Redesigning a minibinder against a peptidyl-prolyl cis-trans isomerase

The target is a eukaryotic peptidyl-prolyl cis-trans isomerase.

Target sequence: MSQVRASHLLIKHSGSRRPASWKDPDGNEIRARSRDQAVQILQTLRSQISGPEDFANLAAQHSDCSSARNGGDLGPFGPGQMMKPFEDATRALQIGEISGVVDTDSGVHIILRTG

Starting minibinder: QRIKIKNFKNYDEALKFIYKFMEKAFKLSPEERSYLNEEYFEKFKRRVKKLPLSEADKERLIKIFRSAHDDVKGMFNQ

Structure prediction before any mutation:
């Protein structure tokens, strides 16, 4: 399989493998948030996205992943280099397409395939 | 091009380094990121522990960087 490229917006919750983030280093907000609440936050953010600039801006503001500093950009990755559910969801997208909610051990994501 | 951990003078310099790490680490290829391991994290921690800061401020910097460092490792397979 070829390399792909993606950006993502991650919302962590009390069930996340690491329930803290660069923006919530003590984890007070994340540990108070259920998985269902994280999904609701993510779906609300997704409804505000009409293009890749919106995705990048909202990821920069809201993502619990440190890739937020680059609008959620994770760069290119090859087979087996990402968690399998994330890679599978990315490969199922057309370039420019945004996924629905993707659930991993890290939390819940939306994914924008960029290459 | 490695993201080098230099000696920090204060809290703000350490925090700016963390933000620079967040901006740059995902731009590296998987091969280029291989040095971002536990020894790299421990080097950051040692630099922070040398600062004339409260234990709470040191802990906060270390927690922020732990999250940023783990994001790079956690999104890419261990």
């Amino acid at each position: 399989m070829s390399q792909v490229r993606a950006s993502h917006l991650l919302i962590k919750h009390s069930g996340s493998r690491r329930p803290a983030s660069w923006k919530d280093p003590d984890g007070n907000e994340i540990r108070a948030r259920s998985r269902d609440q994280a999904v609701q936050i993510l779906q609300t953010l997704r409804s505000q996205i009409s293009g890749p600039e919106d995705f990048a801006n909202l990821a920069a503001q809201h993502s619990d992943c440190s890739s937020a500093r680059n609008g959620g950009d994770l760069g290119p990755f090859g087979p087996g280099q990402m968690m399998k559910p994330f890679e599978d969801a990315t490969r199922a997208l057309q370039i420019g397409e945004i996924s629905g909610v993707v659930d991993t051990d890290s939390g819940v994501h939306i994914i924008l395939r960029t290459g | 091009q490695r993201i080098k951990i230099k000696n920090f003078k204060n809290y703000d310099e350490a925090l700016k380094f963390i933000y620079k790490f967040m901006e740059k680490a995902f731009k590296l290829s998987p091969e280029e990121r291989s040095y971002l391991n536990e020894e790299y994290f421990e080097k950051f921690k040692r630099r922070v522990k040398k600062l004339p800061l409260s234990e709470a401020d040191k802990e906060r910097l270390i927690k922020i960087f732990r999250s940023a460092h783990d994001d790079v490792k956690g999104m890419f397979n261990q």

All structures and outcomes here are computed predictions, not measurements, and real binding may differ.

Variant 1. K27F, in the binder's first helix, ranks higher than the starting design. Lys27 only grazes the target's Asn70, whereas the phenylalanine lies against Asn70, Asp73 and Gly75. A flat ring probably covers this surface better than a flexible, charged chain, enough to outweigh the loss of a salt bridge between binder Arg60 and target Asp26. This variant becomes the baseline.

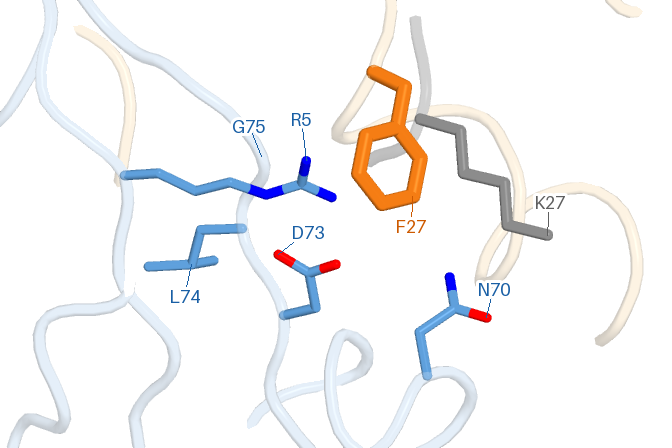
K27F, with the old side chain in gray, the new one in orange and target residues, including Asn70, Asp73 and Gly75, in blue. Only one of the repeated predictions is pictured each time, with dashes for its possible hydrogen bonds; the discussion ignores those that don't recur across predictions.

Variant 2. With N77S, in the binder's C-terminal loop, predicted affinity is essentially unchanged. Asn77 hydrogen-bonds to the backbone of target Gly80 and Met82 and rests against Gln81. Serine keeps only a backbone-to-backbone hydrogen bond with Gln81, which suggests that the asparagine side chain adds little. The baseline retains Asn77.

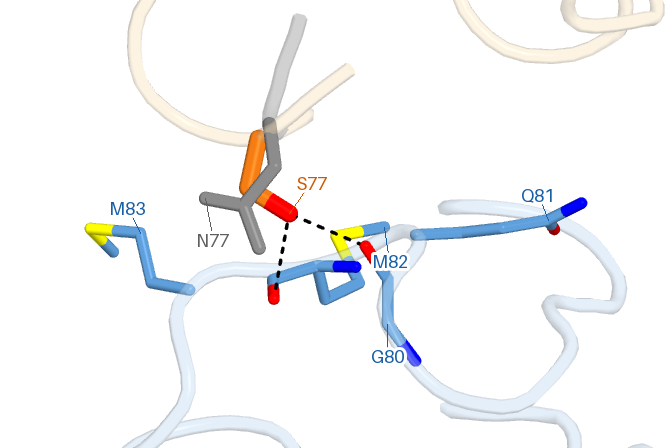
N77S beside target Gly80, Gln81 and Met82.

Variant 3. F26H, R60P and I64F together rank far lower, and the model cannot place the binder reliably. In the baseline's first helix, Phe26 sits against target Cys65, Ser67 and Leu74. In its fourth, Ile64 meets target Trp22 and Pro25, while Arg60 only brushes Pro25 and Asp26. Histidine makes a hydrophobic contact more polar, proline can disrupt a helix, and phenylalanine may crowd the space isoleucine fills. Any of these could be responsible, and none is kept.

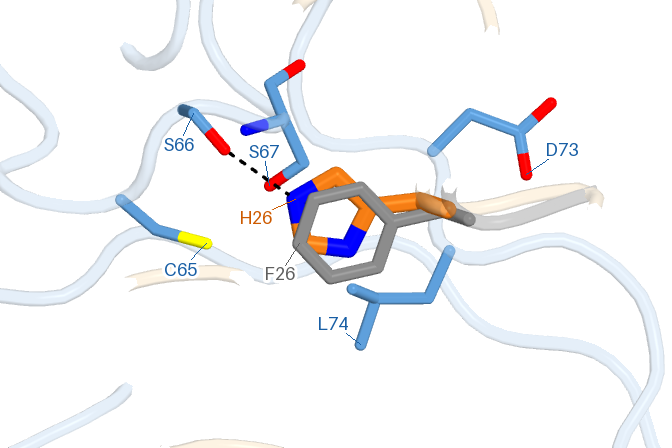
F26H near target Cys65, Ser67 and Leu74.

Variant 4. Combining M22F, F27L and F76L makes the modelled interface deteriorate sharply. In the first helix, Met22 touches target Trp22, Ser66 and Arg69, but phenylalanine reaches only Ser66. Leu27 finds no consistent partner, while Leu76, in the fourth helix, preserves the contact with target Met82. Binder Glu23 also loses its backbone hydrogen bond to target Asn70, and new contacts with target Arg17 and His109 do not compensate. The first helix seems to suffer most, though the replacements cannot be judged separately. All are dropped.

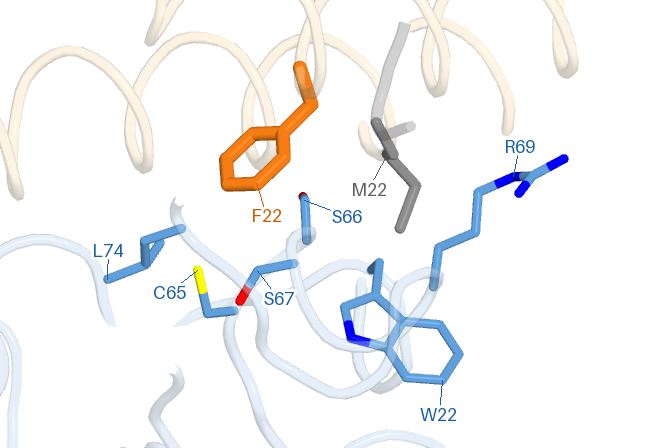
M22F among target Trp22, Ser66 and Arg69.

Variant 5. N77G ranks level with the baseline. Glycine gives up the hydrogen bonds to target Gly80, Gln81 and Met82 and stays only in faint contact with Gln81. As with serine, visible contacts vanish at no evident cost, so this end of the binder probably carries little of the interface. The baseline stands.

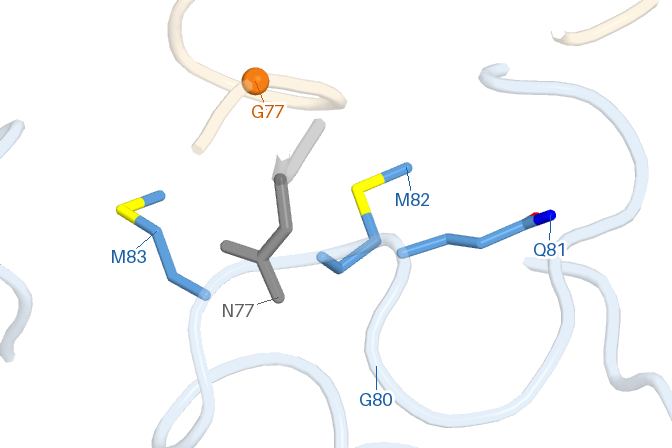
N77G alongside target Gly80, Gln81 and Met82.

Variant 6. E23K, in the first helix, is expected to bind about as well as the baseline. Glu23 forms a salt bridge with target Arg69 and a backbone hydrogen bond with Asn70. Lysine loses both, although it still leans on Arg69. Tolerance of a charge reversal suggests that this ion pair is worth little, as is common where water can screen the charges. Glu23 stays.

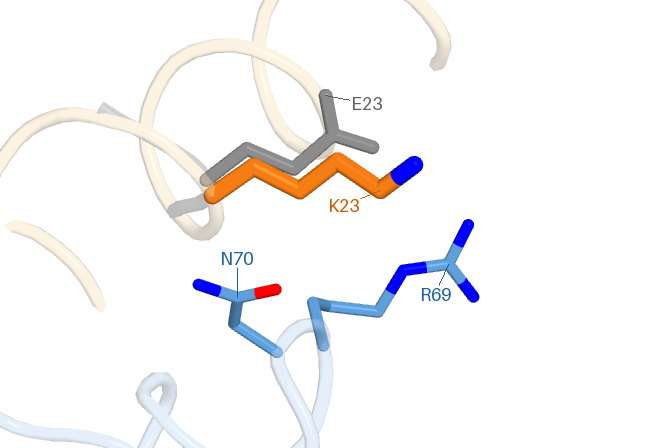
E23K next to target Arg69 and Asn70.

Variant 7. D71F, in the fourth helix, ranks far lower, with no dependable binding position. Asp71 makes a salt bridge with target Lys12, fits against Cys65 and Ser66, and hydrogen-bonds to both the backbone and side chain of Ser66. Phenylalanine can supply neither the charge nor those hydrogen bonds, and it is probably too bulky for the site. It is discarded.

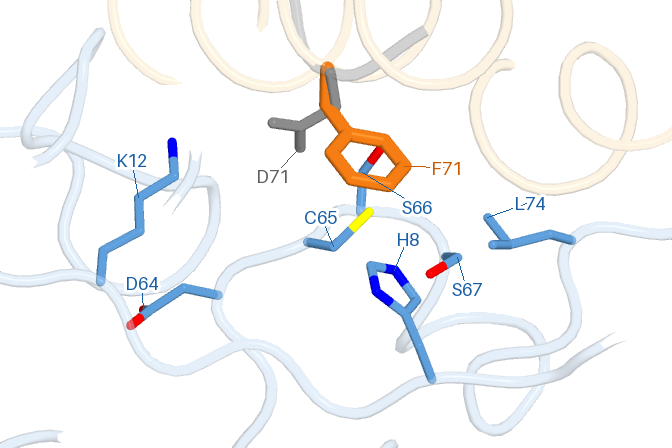
D71F laid onto the earlier design's pose, near target Lys12, Cys65 and Ser66.

Variant 8. The combination of F27L, D71N and N77Y is expected to be a much weaker binder, and its placement on the target is uncertain. It removes the ring that covers target Asn70, Asp73 and Gly75, neutralizes the partner of target Lys12, and puts a large side chain by the loop around target Gln81. Asparagine has nearly the shape of aspartate, so it is tempting to blame the lost charge, but the other replacements prevent that conclusion. The baseline is unchanged.

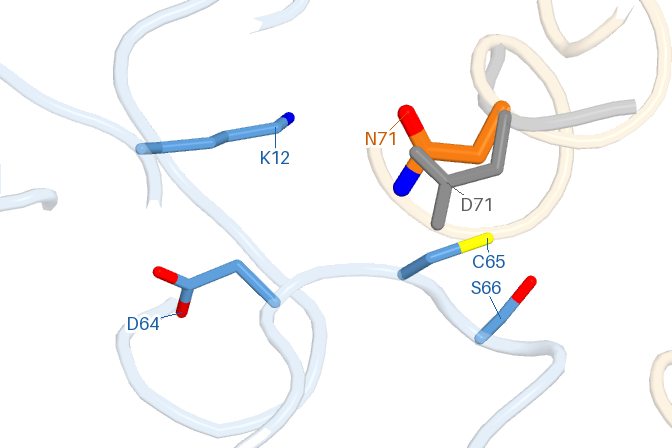
D71N laid onto the earlier design's pose, with target Lys12, Asp64, Cys65 and Ser66.

Variant 9. E23D makes no appreciable difference to the ranking. The shorter acid keeps the salt bridge with target Arg69 and the backbone hydrogen bond with Asn70. Binder Met22 gains a backbone hydrogen bond to that same asparagine, and binder Met75 meets target His109, without apparent benefit. Position 23 seems indifferent to these changes in length and charge, and the baseline keeps its glutamate.

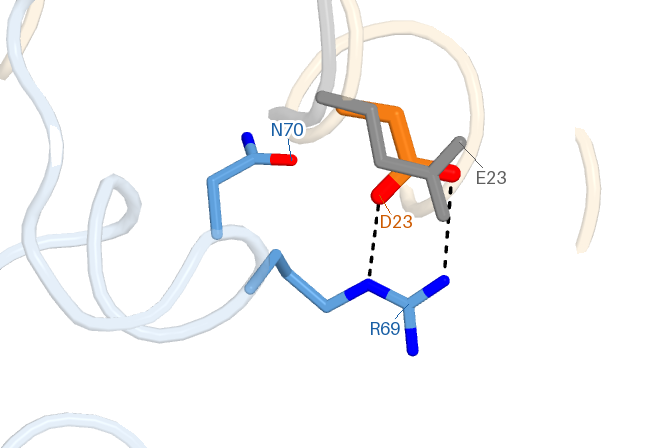
E23D facing target Arg69 and Asn70.

Variant 10. With D71Q, predicted affinity falls steeply and the model no longer settles on a complex. Glutamine can form hydrogen bonds, but it is longer than aspartate and uncharged. Polarity alone therefore seems insufficient: the site formed by target Lys12 and Ser66 probably needs a short reach, a negative charge or both. Asp71 remains.

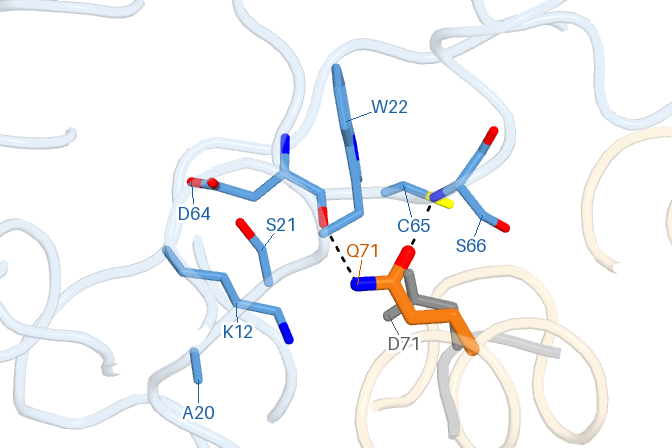
D71Q with target Lys12, Cys65 and Ser66 nearby.

Variant 11. M22Q leaves the ranking about where it was. Glutamine, similar to methionine in length and flexibility, still touches target Ser66 and Arg69 but loses Trp22. That hydrophobic contact appears dispensable, and the position accepts a polar side chain. With nothing gained, the replacement is not adopted.

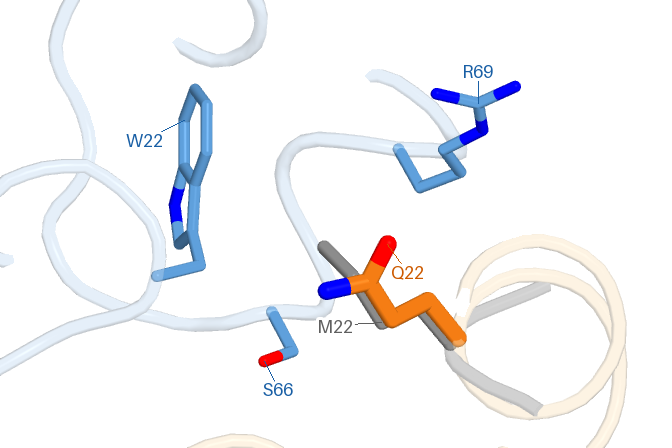
M22Q beside target Trp22, Ser66 and Arg69.

Variant 12. When M22S, S67I and G74F are made together, the modelled interface improves. Ser22 keeps the contacts with target Ser66 and Arg69 and lets go of Trp22. In the fourth helix, the binder's Ser67 touches only target Ser21, whereas isoleucine also reaches Ala20 and Pro25. Gly74 hardly meets the target, but phenylalanine lies against Arg17 and Arg18, and aromatic rings generally pair well with arginine side chains. Binder Arg60 also regains its salt bridge with target Asp26. Fuller coverage of this target loop is a plausible explanation, although no replacement is tested alone. All three enter the new baseline.

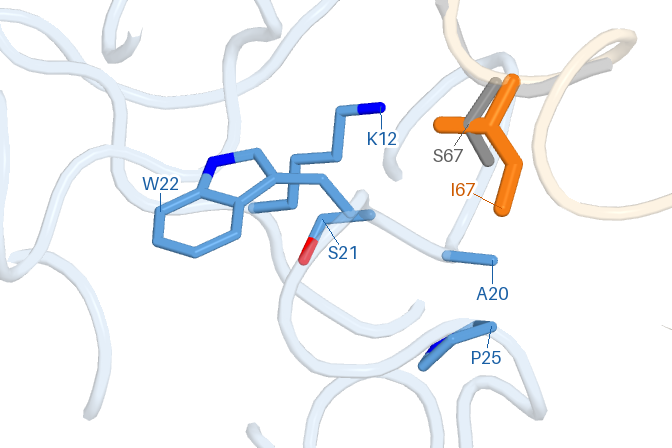
S67I with target Ala20, Ser21, Trp22 and Pro25.

Variant 13. F27Q ranks far below the new baseline. Phe27 now spans target Asn70, Asp73, Leu74 and Gly75, and glutamine trades that coverage for hydrogen bonds to Arg5 and Asp73. Backbone hydrogen bonds from binder Glu23 to target Asn70 and from binder Met75 to target Met83 also disappear. The new polar bonds seem a poor substitute for a broad ring, in keeping with the earlier advantage of phenylalanine over lysine. Phe27 is retained.

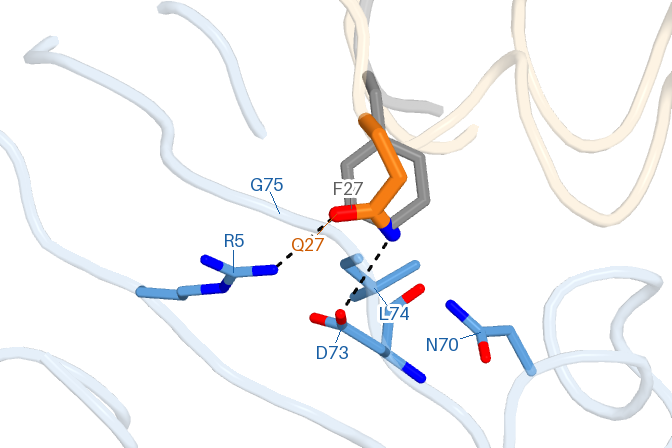
F27Q among target Arg5, Asn70, Asp73, Leu74 and Gly75.

Variant 14. Predicted affinity falls with I67F, M75H and N77H. Phe67 keeps target Ala20 and Ser21 and exchanges Pro25 for Arg18 and Trp22. Met75, in the fourth helix, nestles among target His8, Met82, Met83, Phe86 and His109, while histidine meets only Leu74 and Met82. His77 loses the hydrogen bonds to the target's backbone, and binder Asp71 loses its salt bridge with target Lys12. Since position 77 has been tolerant, poorer filling of the pocket around Met75 is a likely contributor, though unproven. None of these replacements is carried forward.

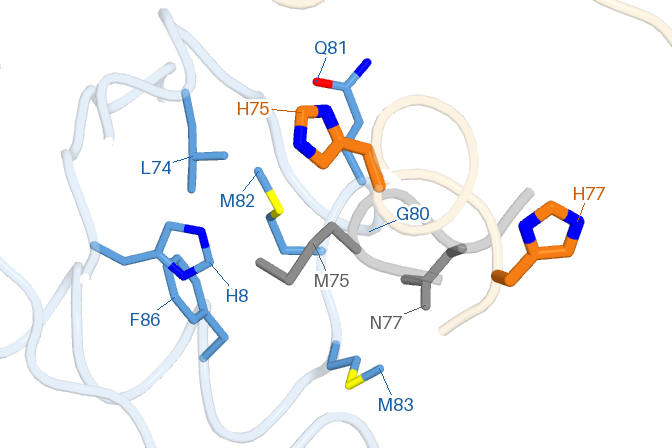
M75H and N77H near target His8, Leu74, Gln81, Met82 and Phe86.

Variant 15. F26L is expected to be a far weaker binder, and the model finds no convincing arrangement for the complex. Phe26 lies against target Cys65, Ser66, Ser67 and Leu74. Leucine is also hydrophobic and suits a helix, so the result points to the size and flat shape of the phenyl ring as what this site needs. The baseline keeps Phe26.

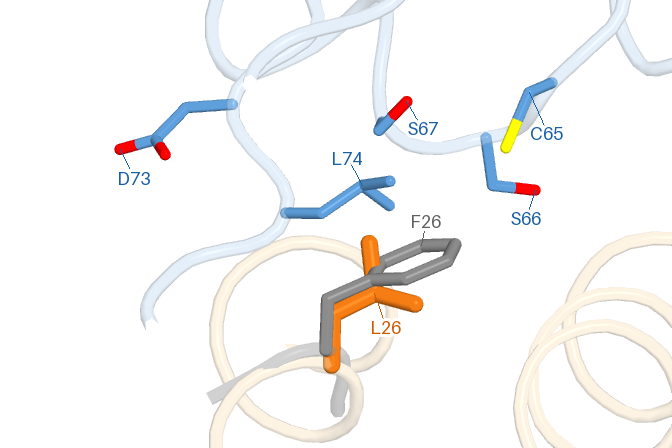
F26L by target Cys65, Ser66, Ser67 and Leu74.

Variant 16. With F27T, M75Y and F76M, the modelled interface deteriorates greatly. Thr27 only skims target Asn70. Tyr75 keeps target His8, Met82 and His109 and adds Cys65 and Leu74, but loses Phe86 and Met83, including the backbone hydrogen bond. Met76 makes only glancing contacts where phenylalanine rested on target Met82. Losing the ring at position 27 could be enough to explain the drop, given F27Q, so this says little about tyrosine itself. The variant is set aside.

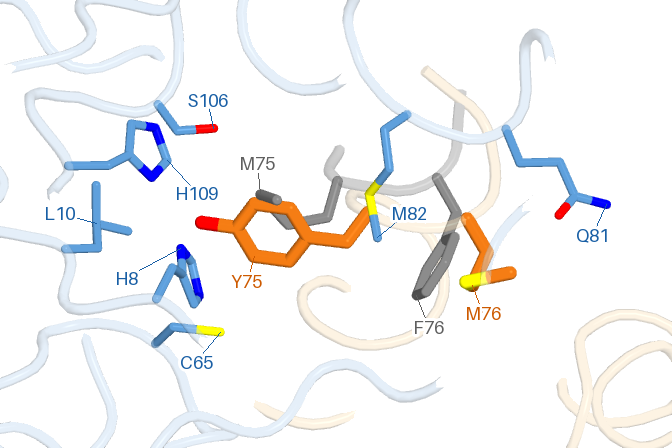
M75Y and F76M near target His8, Cys65, Gln81, Met82 and His109.

Variant 17. Y19H, F26I and D71S together rank much lower, leaving the binder without a trustworthy position. They alter the first-helix tyrosine that rests on target Arg69, remove the ring beside target Leu74, and take away the charge that pairs with target Lys12. Positions 26 and 71 are each sensitive to single replacements, so either could account for the result, and the effect of His19 is unknown. The baseline holds.

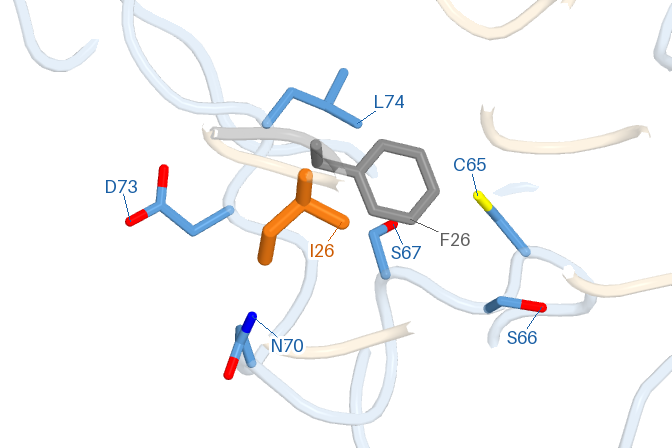
F26I laid onto the earlier design's pose, near target Cys65, Ser66, Ser67 and Leu74.

The best design overall is variant 12, which carries M22S, K27F, S67I and G74F. It ranks far above the starting design, and its interface is predicted with confidence.

Final sequence: QRIKIKNFKNYDEALKFIYKFSEKAFFLSPEERSYLNEEYFEKFKRRVKKLPLSEADKERLIKIFRIAHDDVKFMFNQ

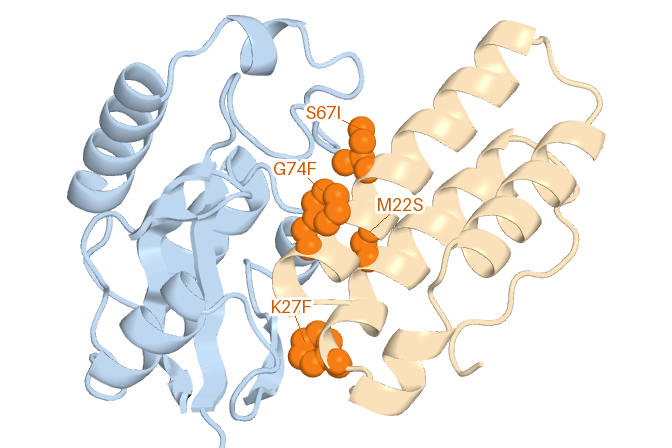
The final complex, with the target in pale blue, the binder in pale orange and the side chains that differ from the start as orange spheres.

Against this target, the predictions favor neighboring phenylalanines in the binder's first helix: Phe26 against target Cys65, Ser66, Ser67 and Leu74, and Phe27 across target Asn70, Asp73, Leu74 and Gly75. In the fourth helix they favor a short acid, Asp71, to engage target Lys12 and Ser66. Every variant that replaces any of these three ranks far lower, even when the substitute is as similar as leucine at position 26.

With less direct evidence, the predictions favor a flexible hydrophobic Met75 in the pocket lined by target His8, Met82, Phe86 and His109. They also favor Ile67 and Phe74 along the target loop from Arg17 to Pro25, a pair tested only together with Ser22. Binder positions 22, 23 and 77 accept several polar or small side chains and show no gain from single replacements. The main things to avoid are trading the rings at 26 and 27 for smaller or polar side chains, and putting a neutral or bulky residue at 71.